The target is S-adenosylmethionine decarboxylase from Chloroflexota.

Target sequence: MLVHLMLELYNIDRGILENEPLLRRVLTEYPDRVGMEKVSPVHLYDIETSNPLDAGMSGFVVIAQSHISLHAWPEYGEVDIDICSCKEFSQEDAIAYAKEIFQTDDVESHFVVRATRSLRPDEPDPARLEAALAARRKKATEVR

Starting minibinder sequence: SDDDEVAEIYAAIKQHLLRAFKKALKKNKDNGEDDEEAAKAYIKKLRKLHRYYRRYFRRRRRFQ

Predicted complex (target, then binder):
């Protein structure tokens, strides 16, 4: 069994999202908060893009069967955090930690439980995700 | 819900990417190579997926 807690935090000061030592600290501390041991160094990189609105830091750390990752979007004042774990953990504690560090109360969360054997090993790409999102938008417009 | 279905699809794609990355880590470890290139490739793929993910939920916020 794998659990995915996906957090979207909004209304964050861009200075926090550009603070590399702080973002590195988040990836260093989160494993302890979810009761998992790091099995890799922290990886954190400044991602350059042709569209400067999409630029920012992304990073991750590997834990046991999964990972913890973050993606900072300074131009939007946002961060996305993924906590994928083979063990249950306190979602409330994980969310409280993120709110404290990023100094915001504006959080959305999504929780997904997946069996470890549930999906075929396909190479996923953005087009597949985009197609799935398009199908969901069409369904919502049809008022079902 | 539709949001749960989107999150499940996204989680599935990320799980496949993670499996590939962990396989690359094991190969690099066996060969005495560092992981920087593989890690950069992995996180860039994840950031690209998150661009789509963010657009979906951000659009919903503006209409709710």
């Amino acid at each position: 069994m794998l659990v995915h807690l996906m957090l979207e935090l909004y209304n964050i000061d861009r200075g926090i999202l550009e603070n590399e030592p702080l973002l590195r600290r988040v990836l260093t501390e989160y494993p302890d908060r979810v009761g998992m041991e790091k099995v890799s160094p922290v990886h954190l990189y400044d991602i350059e893009t042709s569209n400067p609105l999409d630029a920012g830091m992304s990073g991750f750390v590997v834990i046991a069967q999964s990972h913890i990752s973050l993606h900072a979007w300074p131009e939007y004042g946002e961060v996305d955090i993924d906590i994928c774990s083979c063990k249950e953990f306190s979602q409330e504690d994980a969310i409280a930690y993120a709110k404290e560090i990023f100094q915001t109360d504006d959080v959305e969360s999504h929780f997904v439980v997946r069996a470890t054997r549930s999906l075929r090993p396909d190479e996923p790409d953005p087009a597949r995700l985009e197609a799935a999102l398009a199908a969901r938008r069409k369904k919502a417009t049809e008022v079902r | 819900s539709d949001d749960d279905e989107v999150a499940e699809i996204y989680a599935a794609i990320k799980q496949h990417l993670l499996r590939a990355f962990k396989k690359a880590l094991k190969k690099n470890k066996d060969n005495g190579e560092d992981d920087e290139e593989a890690a950069k490739a992995y996180i860039k793929k994840l950031r690209k997926l998150h661009r789509y993910y963010r657009r979906y939920f951000r659009r919903r916020r503006r209409f709710q």

All structures and effects on binding described here are computed rather than measured.

## Step 1: positions 4 and 39

In p.Asp4Gln + p.Ala39Ile, the binder's Asp4 has no steady partner, while Ala39 rests on target His43, Tyr45 and Phe60. With this variant, binding is expected to increase relative to the start, and it becomes the current lead. Gln4 hydrogen-bonds to the backbone of target Phe111, and Ile39 covers alanine's patch with more nonpolar surface. Either could account for the gain.

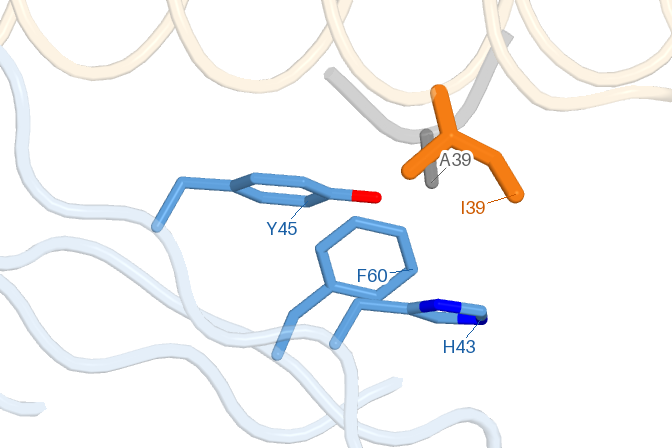
The p.Ala39Ile change, with the old side chain gray, the new one orange and target His43, Tyr45 and Phe60 blue. Dashes in these pictures mark polar contacts in a single prediction; only those that persist from model to model count as bonds in the text.

## Step 2: positions 9, 12, 14 and 39

Before p.Ile9Ala + p.Ala12Glu + p.Lys14Asn + p.Ile39Pro, Ile9 contacts target Leu129 and Arg136, Ala12 touches little, Lys14 pairs with target Asp82, and Ile39 covers the aromatic patch. The predicted result is that binding deteriorates, so the current lead stays. Glu12 gains a salt bridge to target Arg128, but Asn14 loses one, Ala9 retains little contact and Pro39 misses target Tyr45. Proline may also strain the binder's second helix.

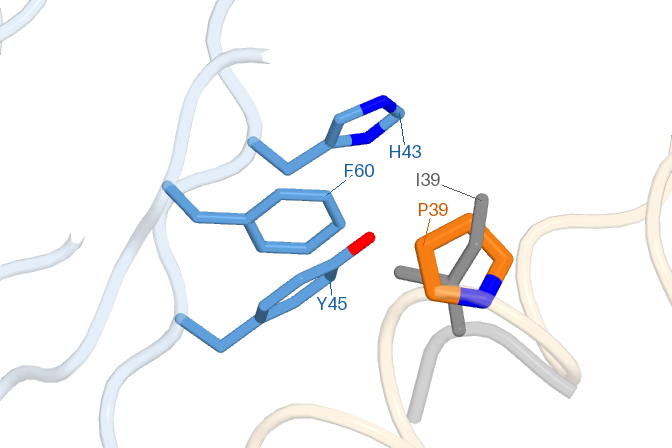
The p.Ile39Pro change beside target His43, Tyr45 and Phe60.

## Step 3: positions 5, 47, 54 and 58

The variant p.Glu5Asp + p.Arg47Met + p.Arg54Ile + p.Arg58Gln alters charged residues. Glu5 pairs with target Arg136, Arg54 with target Glu78 and Asp80, and Arg58 with the same Glu78. Arg47 hydrogen-bonds to target Ser58 and the target backbone at Asp54, Ala55, Met57 and Ala72. The model suggests that these changes leave affinity far lower than before, and they are dropped. The pose shifts and those polar bonds vanish, which Met47's packing against target Ser58, Gly59 and Phe60 probably cannot offset.

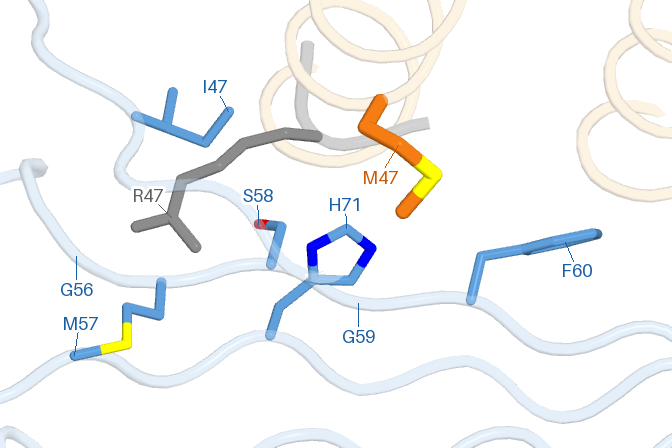
The p.Arg47Met change near target Ile47, Ser58 and Phe60.

## Step 4: positions 8 and 44

In p.Glu8Arg + p.Lys44Ile, Glu8 lies against target Val112 and Lys44 grazes target Ile47. The pair seems to leave predicted affinity intact and is not adopted. Both replacements make the same contacts, suggesting that charge matters little at these sites.

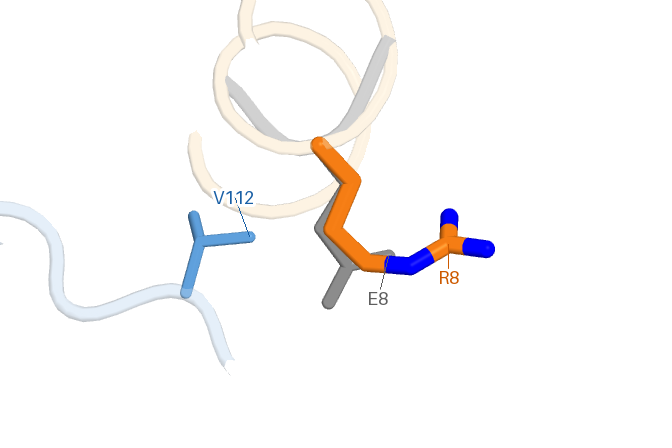
The p.Glu8Arg change beside target Val112.

## Step 5: positions 8, 19, 49 and 50

Before p.Glu8Lys + p.Arg19Val + p.Leu49Arg + p.His50Val, Glu8 meets target Val112, Arg19 and Leu49 are largely free, and His50 contacts target His71 and hydrogen-bonds to target Asp80. This set is expected to weaken the complex and is discarded. Arg49 forms a salt bridge with target Glu130, while Val50 meets target His71 and Trp73. The lost hydrogen bond is a plausible cause, though it is not isolated.

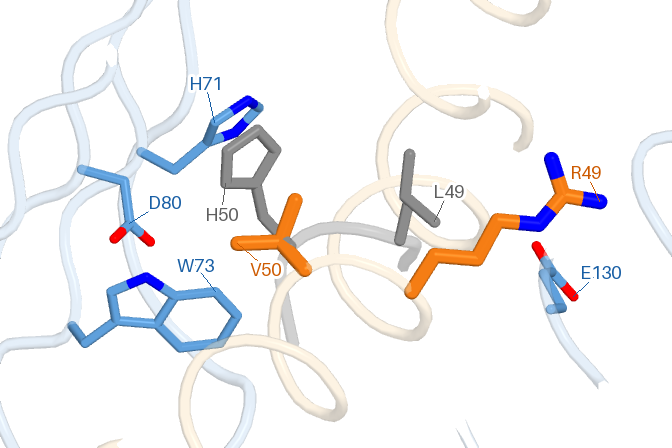
The p.Leu49Arg + p.His50Val changes with target His71, Trp73, Asp80 and Glu130.

## Step 6: positions 19, 47 and 61

In p.Arg19Ser + p.Arg47Val + p.Arg61Leu, Arg19 skims target Glu123, Arg47 holds the target backbone, and Arg61 pairs with target Asp106 and Glu108. Calculations indicate that the changes strongly disfavor complex formation, so the current lead stands. Val47 reaches only target Ile47, and Ser19 and Leu61 lack lasting partners. Losing both polar anchors probably explains the decline.

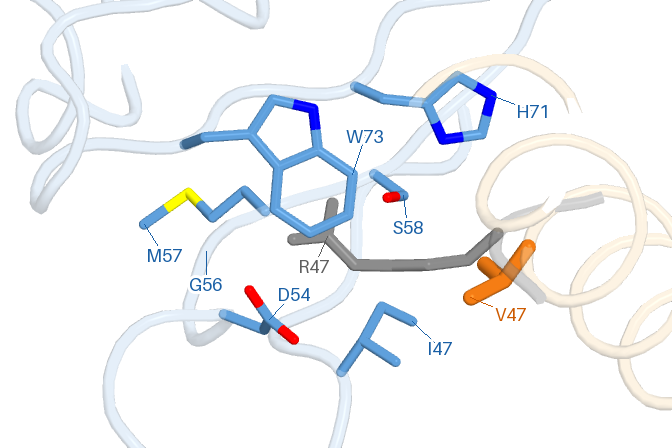
The p.Arg47Val change among target Ile47, Asp54, Ser58 and Trp73.

## Step 7: positions 14, 47 and 57

The variant p.Lys14Leu + p.Arg47Ile + p.Phe57Tyr replaces the same backbone-binding arginine, along with Lys14, paired with target Asp82, and Phe57, resting on target His110. Binding is expected to decrease sharply relative to the current lead, which is retained. Leu14 meets target His4 and His67, and Tyr57 hydrogen-bonds to target His110. Ile47 offers only packing, again suggesting that a nonpolar side chain cannot replace arginine's hydrogen-bond donors.

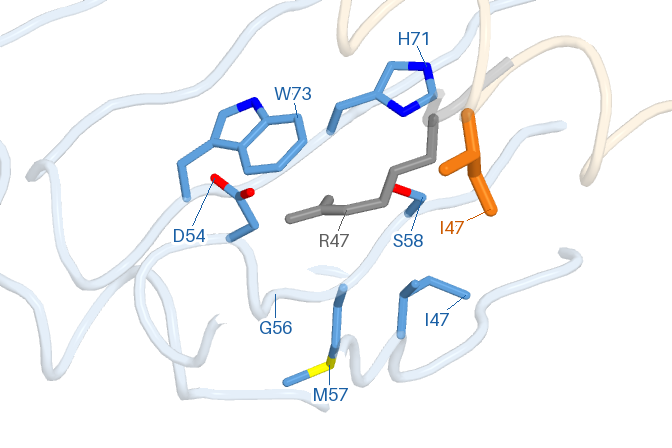
The p.Arg47Ile change among target Ile47, Asp54, Ser58 and Trp73.

## Step 8: positions 43 and 58

In p.Ile43Asp + p.Arg58Trp, Ile43 sits against target Tyr45, Ser58 and Phe60, while Arg58 contacts target Tyr76 and pairs with target Glu78. The prediction is that binding deteriorates severely, and neither change is kept. The binder cannot be placed reliably, so its new contacts are unknown. Burying a carboxylate against aromatic rings is probably costly, as may be removing the salt bridge.

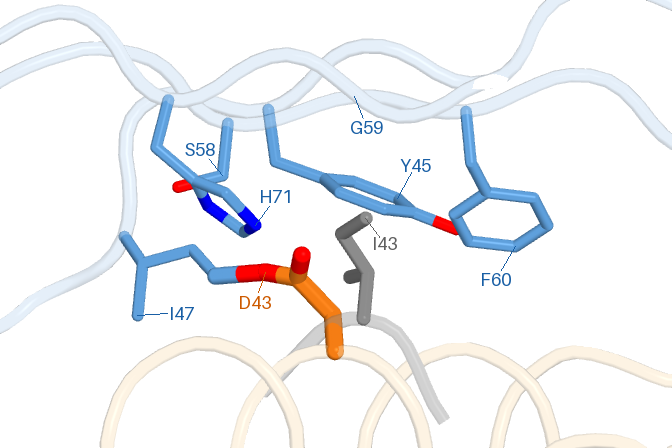
The p.Ile43Asp change with target Tyr45, Ser58 and Phe60.

## Step 9: positions 10, 11, 14 and 40

Before p.Tyr10His + p.Ala11His + p.Lys14Val + p.Lys40Arg, Tyr10 touches target Leu133, Ala11 target His4 and Val112, Lys14 target Asp82, and Lys40 target Tyr45. The model suggests that the set leaves affinity higher than before, making it the current lead. His10 hydrogen-bonds to target Asp82 and His11 to target His4, which Val14 also touches, while Arg40 keeps lysine's partner. The histidines may more than compensate for Lys14's salt bridge by fastening the first helix to the target's strands.

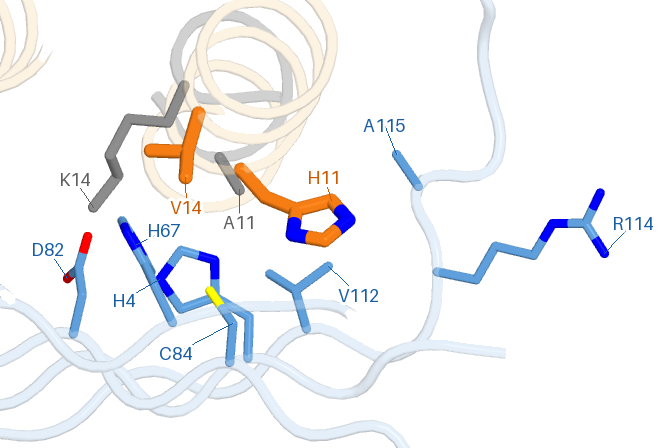
The p.Ala11His + p.Lys14Val changes near target His4, Asp82 and Val112.

## Step 10: positions 3 and 48

In p.Asp3Gln + p.Lys48Met, Asp3 brushes target His110 and Lys48 leans on target Pro126. The pair seems to diminish predicted affinity and is set aside. Gln3 engages its neighbor more fully, but Met48 nearly loses contact, and binder Ile9 leaves target Leu129. These small differences do not clearly explain the result.

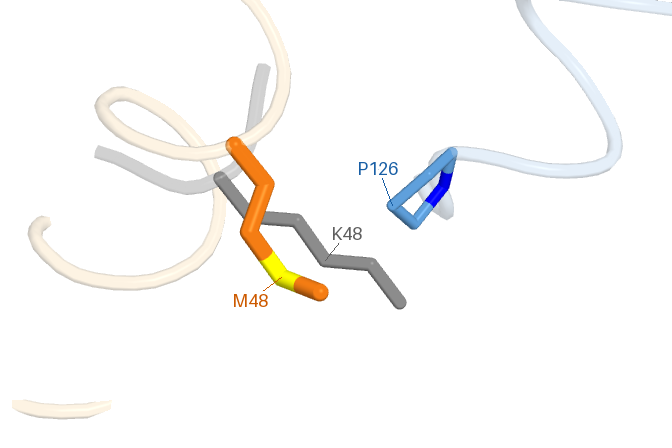
The p.Lys48Met change beside target Pro126.

## Step 11: positions 36 and 59

Before p.Glu36Asp + p.Arg59Glu, Glu36 scarcely reaches target Tyr45, and Arg59 lies against the similarly charged target Arg137. The changes are expected to leave the complex about as stable, and are not carried forward. Glu59 meets target Leu133 instead, so the apparent repulsion may have cost little.

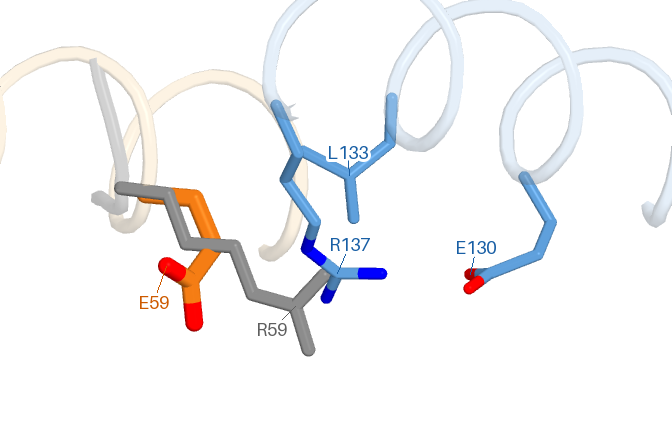
The p.Arg59Glu change with target Glu130, Leu133 and Arg137.

## Step 12: positions 7, 39 and 49

In p.Ala7Ser + p.Ile39Ala + p.Leu49Phe, Ala7 touches target Met6 and His110, Ile39 the aromatic patch, and Leu49 target Pro126. Calculations indicate that the set disfavors complex formation, and it is rejected. The pose shifts, Ser7 loses target His110, Phe49 has no steady partner and binder Gln4 loses its hydrogen bond. Ala39 keeps its neighbors but may fill the space less well, consistent with step 1.

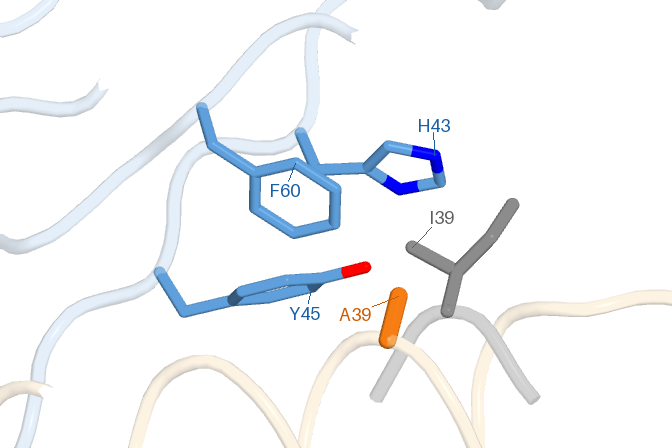
The p.Ile39Ala change beside target His43, Tyr45 and Phe60.

## Step 13: positions 15, 42 and 49

Before p.Gln15His + p.Tyr42Arg + p.Leu49Thr, Gln15 grazes target Leu2 and Cys84, and Leu49 meets target Pro126. Tyr42 lies against target Phe60 and His67, hydrogen-bonding to the latter. Binding is expected to fall far below that of the current lead, which remains. No dependable arrangement emerges, so loss of the aromatic ring is only a plausible explanation.

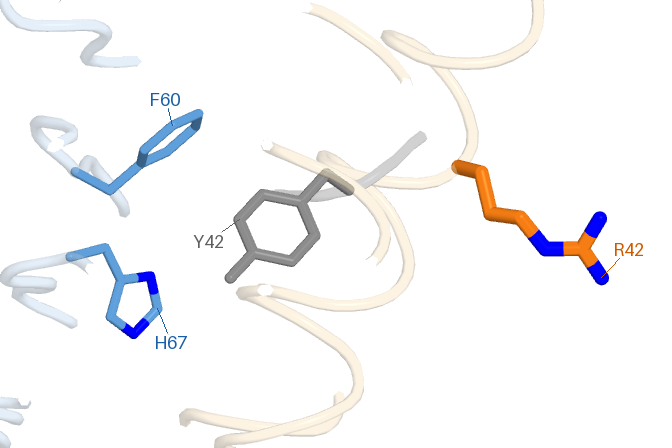
The p.Tyr42Arg change, laid onto the earlier design's pose, with target Phe60 and His67.

## Step 14: positions 18, 53 and 57

In p.Leu18Phe + p.Tyr53Lys + p.Phe57Leu, Leu18 touches target Ser66, Tyr53 contacts target Met6 and hydrogen-bonds to target Glu8, and Phe57 meets target His110. The prediction is that binding improves, and this becomes the current lead. Phe18 additionally reaches target His67, while Lys53 forms a salt bridge with target Glu8, which Leu57 also contacts. Broader packing and complementary charge may both contribute.

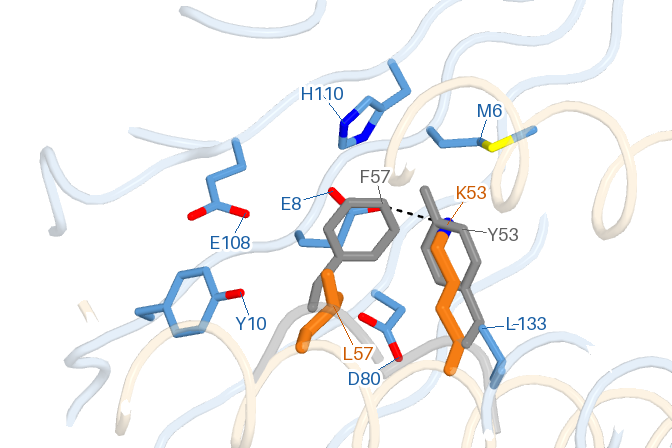
The p.Tyr53Lys + p.Phe57Leu changes near target Met6, Glu8 and His110.

## Step 15: positions 5, 12, 43 and 49

Before p.Glu5Leu + p.Ala12Glu + p.Ile43Val + p.Leu49Glu, Glu5 pairs with target Arg136, Ala12 and Leu49 touch target Leu119 and Leu129 respectively, and Ile43 spans target Tyr45, Ile47, Ser58 and Phe60. The model suggests that affinity stays about where it was, and the current lead is kept. Val43 loses only target Ile47. Leu5 disengages, but new salt bridges from Glu12 to target Arg114 and Glu49 to target Arg136 may compensate.

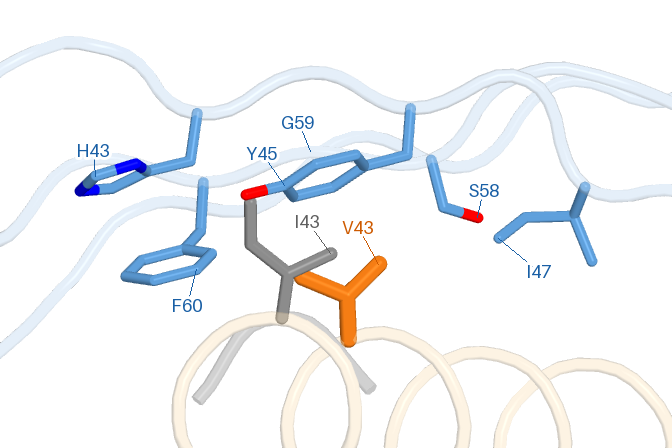
The p.Ile43Val change with target Tyr45, Ile47, Ser58 and Phe60.

## Step 16: positions 42 and 51

In p.Tyr42Phe + p.Arg51Lys, Tyr42 engages target Phe60 and His67, and Arg51 target Asp54 and Trp73. The pair seems to leave computed affinity intact and is not adopted. Both replacements keep these neighbors, although Phe42 lacks the hydrogen bond, suggesting that the ring matters more than the hydroxyl.

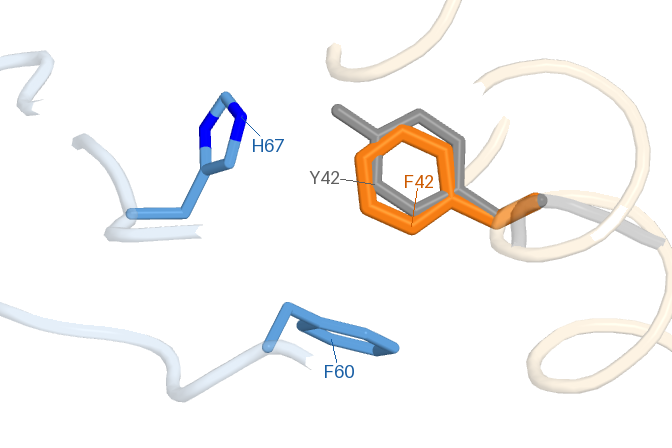
The p.Tyr42Phe change beside target Phe60 and His67.

## The resulting design and the target's preferences

The best design comes from step 14 and also carries the changes of steps 1 and 9. It is predicted to bind far better than the start, through a confidently modelled interface.

Final sequence: SDDQEVAEIHHAIVQHLFRAFKKALKKNKDNGEDDEEAIRAYIKKLRKLHRYKRRYLRRRRRFQ

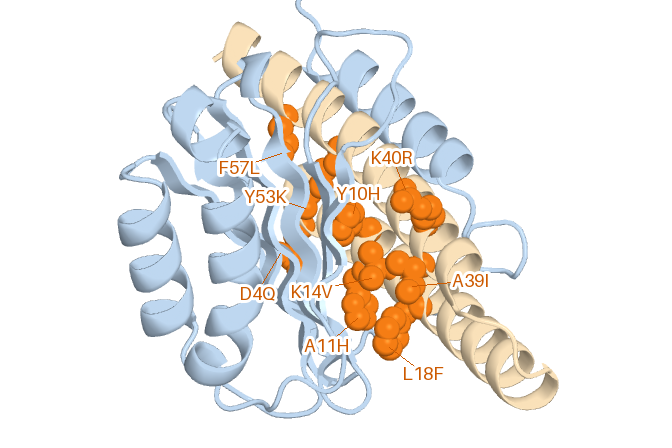
The final complex, with the target pale blue, the binder pale orange and side chains differing from the start as orange spheres.

On the binder's second helix, the predictions favor arginine at 47 to hydrogen-bond to the target backbone. Every variant replacing it fares far worse, although each includes other changes. The surface around target Tyr45 and Phe60 appears to suit isoleucine at binder position 39, an aromatic ring at 42, and isoleucine or valine at 43. Further along, the favored design presents His50 and positive side chains at 53, 54, 58 and 61 to the target's acidic Glu8, Glu78, Asp80, Asp106 and Glu108.

On the first helix, the predictions favor combinations with hydrogen-bonding side chains at 4, 10 and 11 and nonpolar ones at 14 and 18. Binder positions 8, 36, 44 and 59 appear tolerant. The computed outcomes argue against nonpolar replacements for the anchoring arginines, charged residues at 42 or 43, and proline or alanine at 39.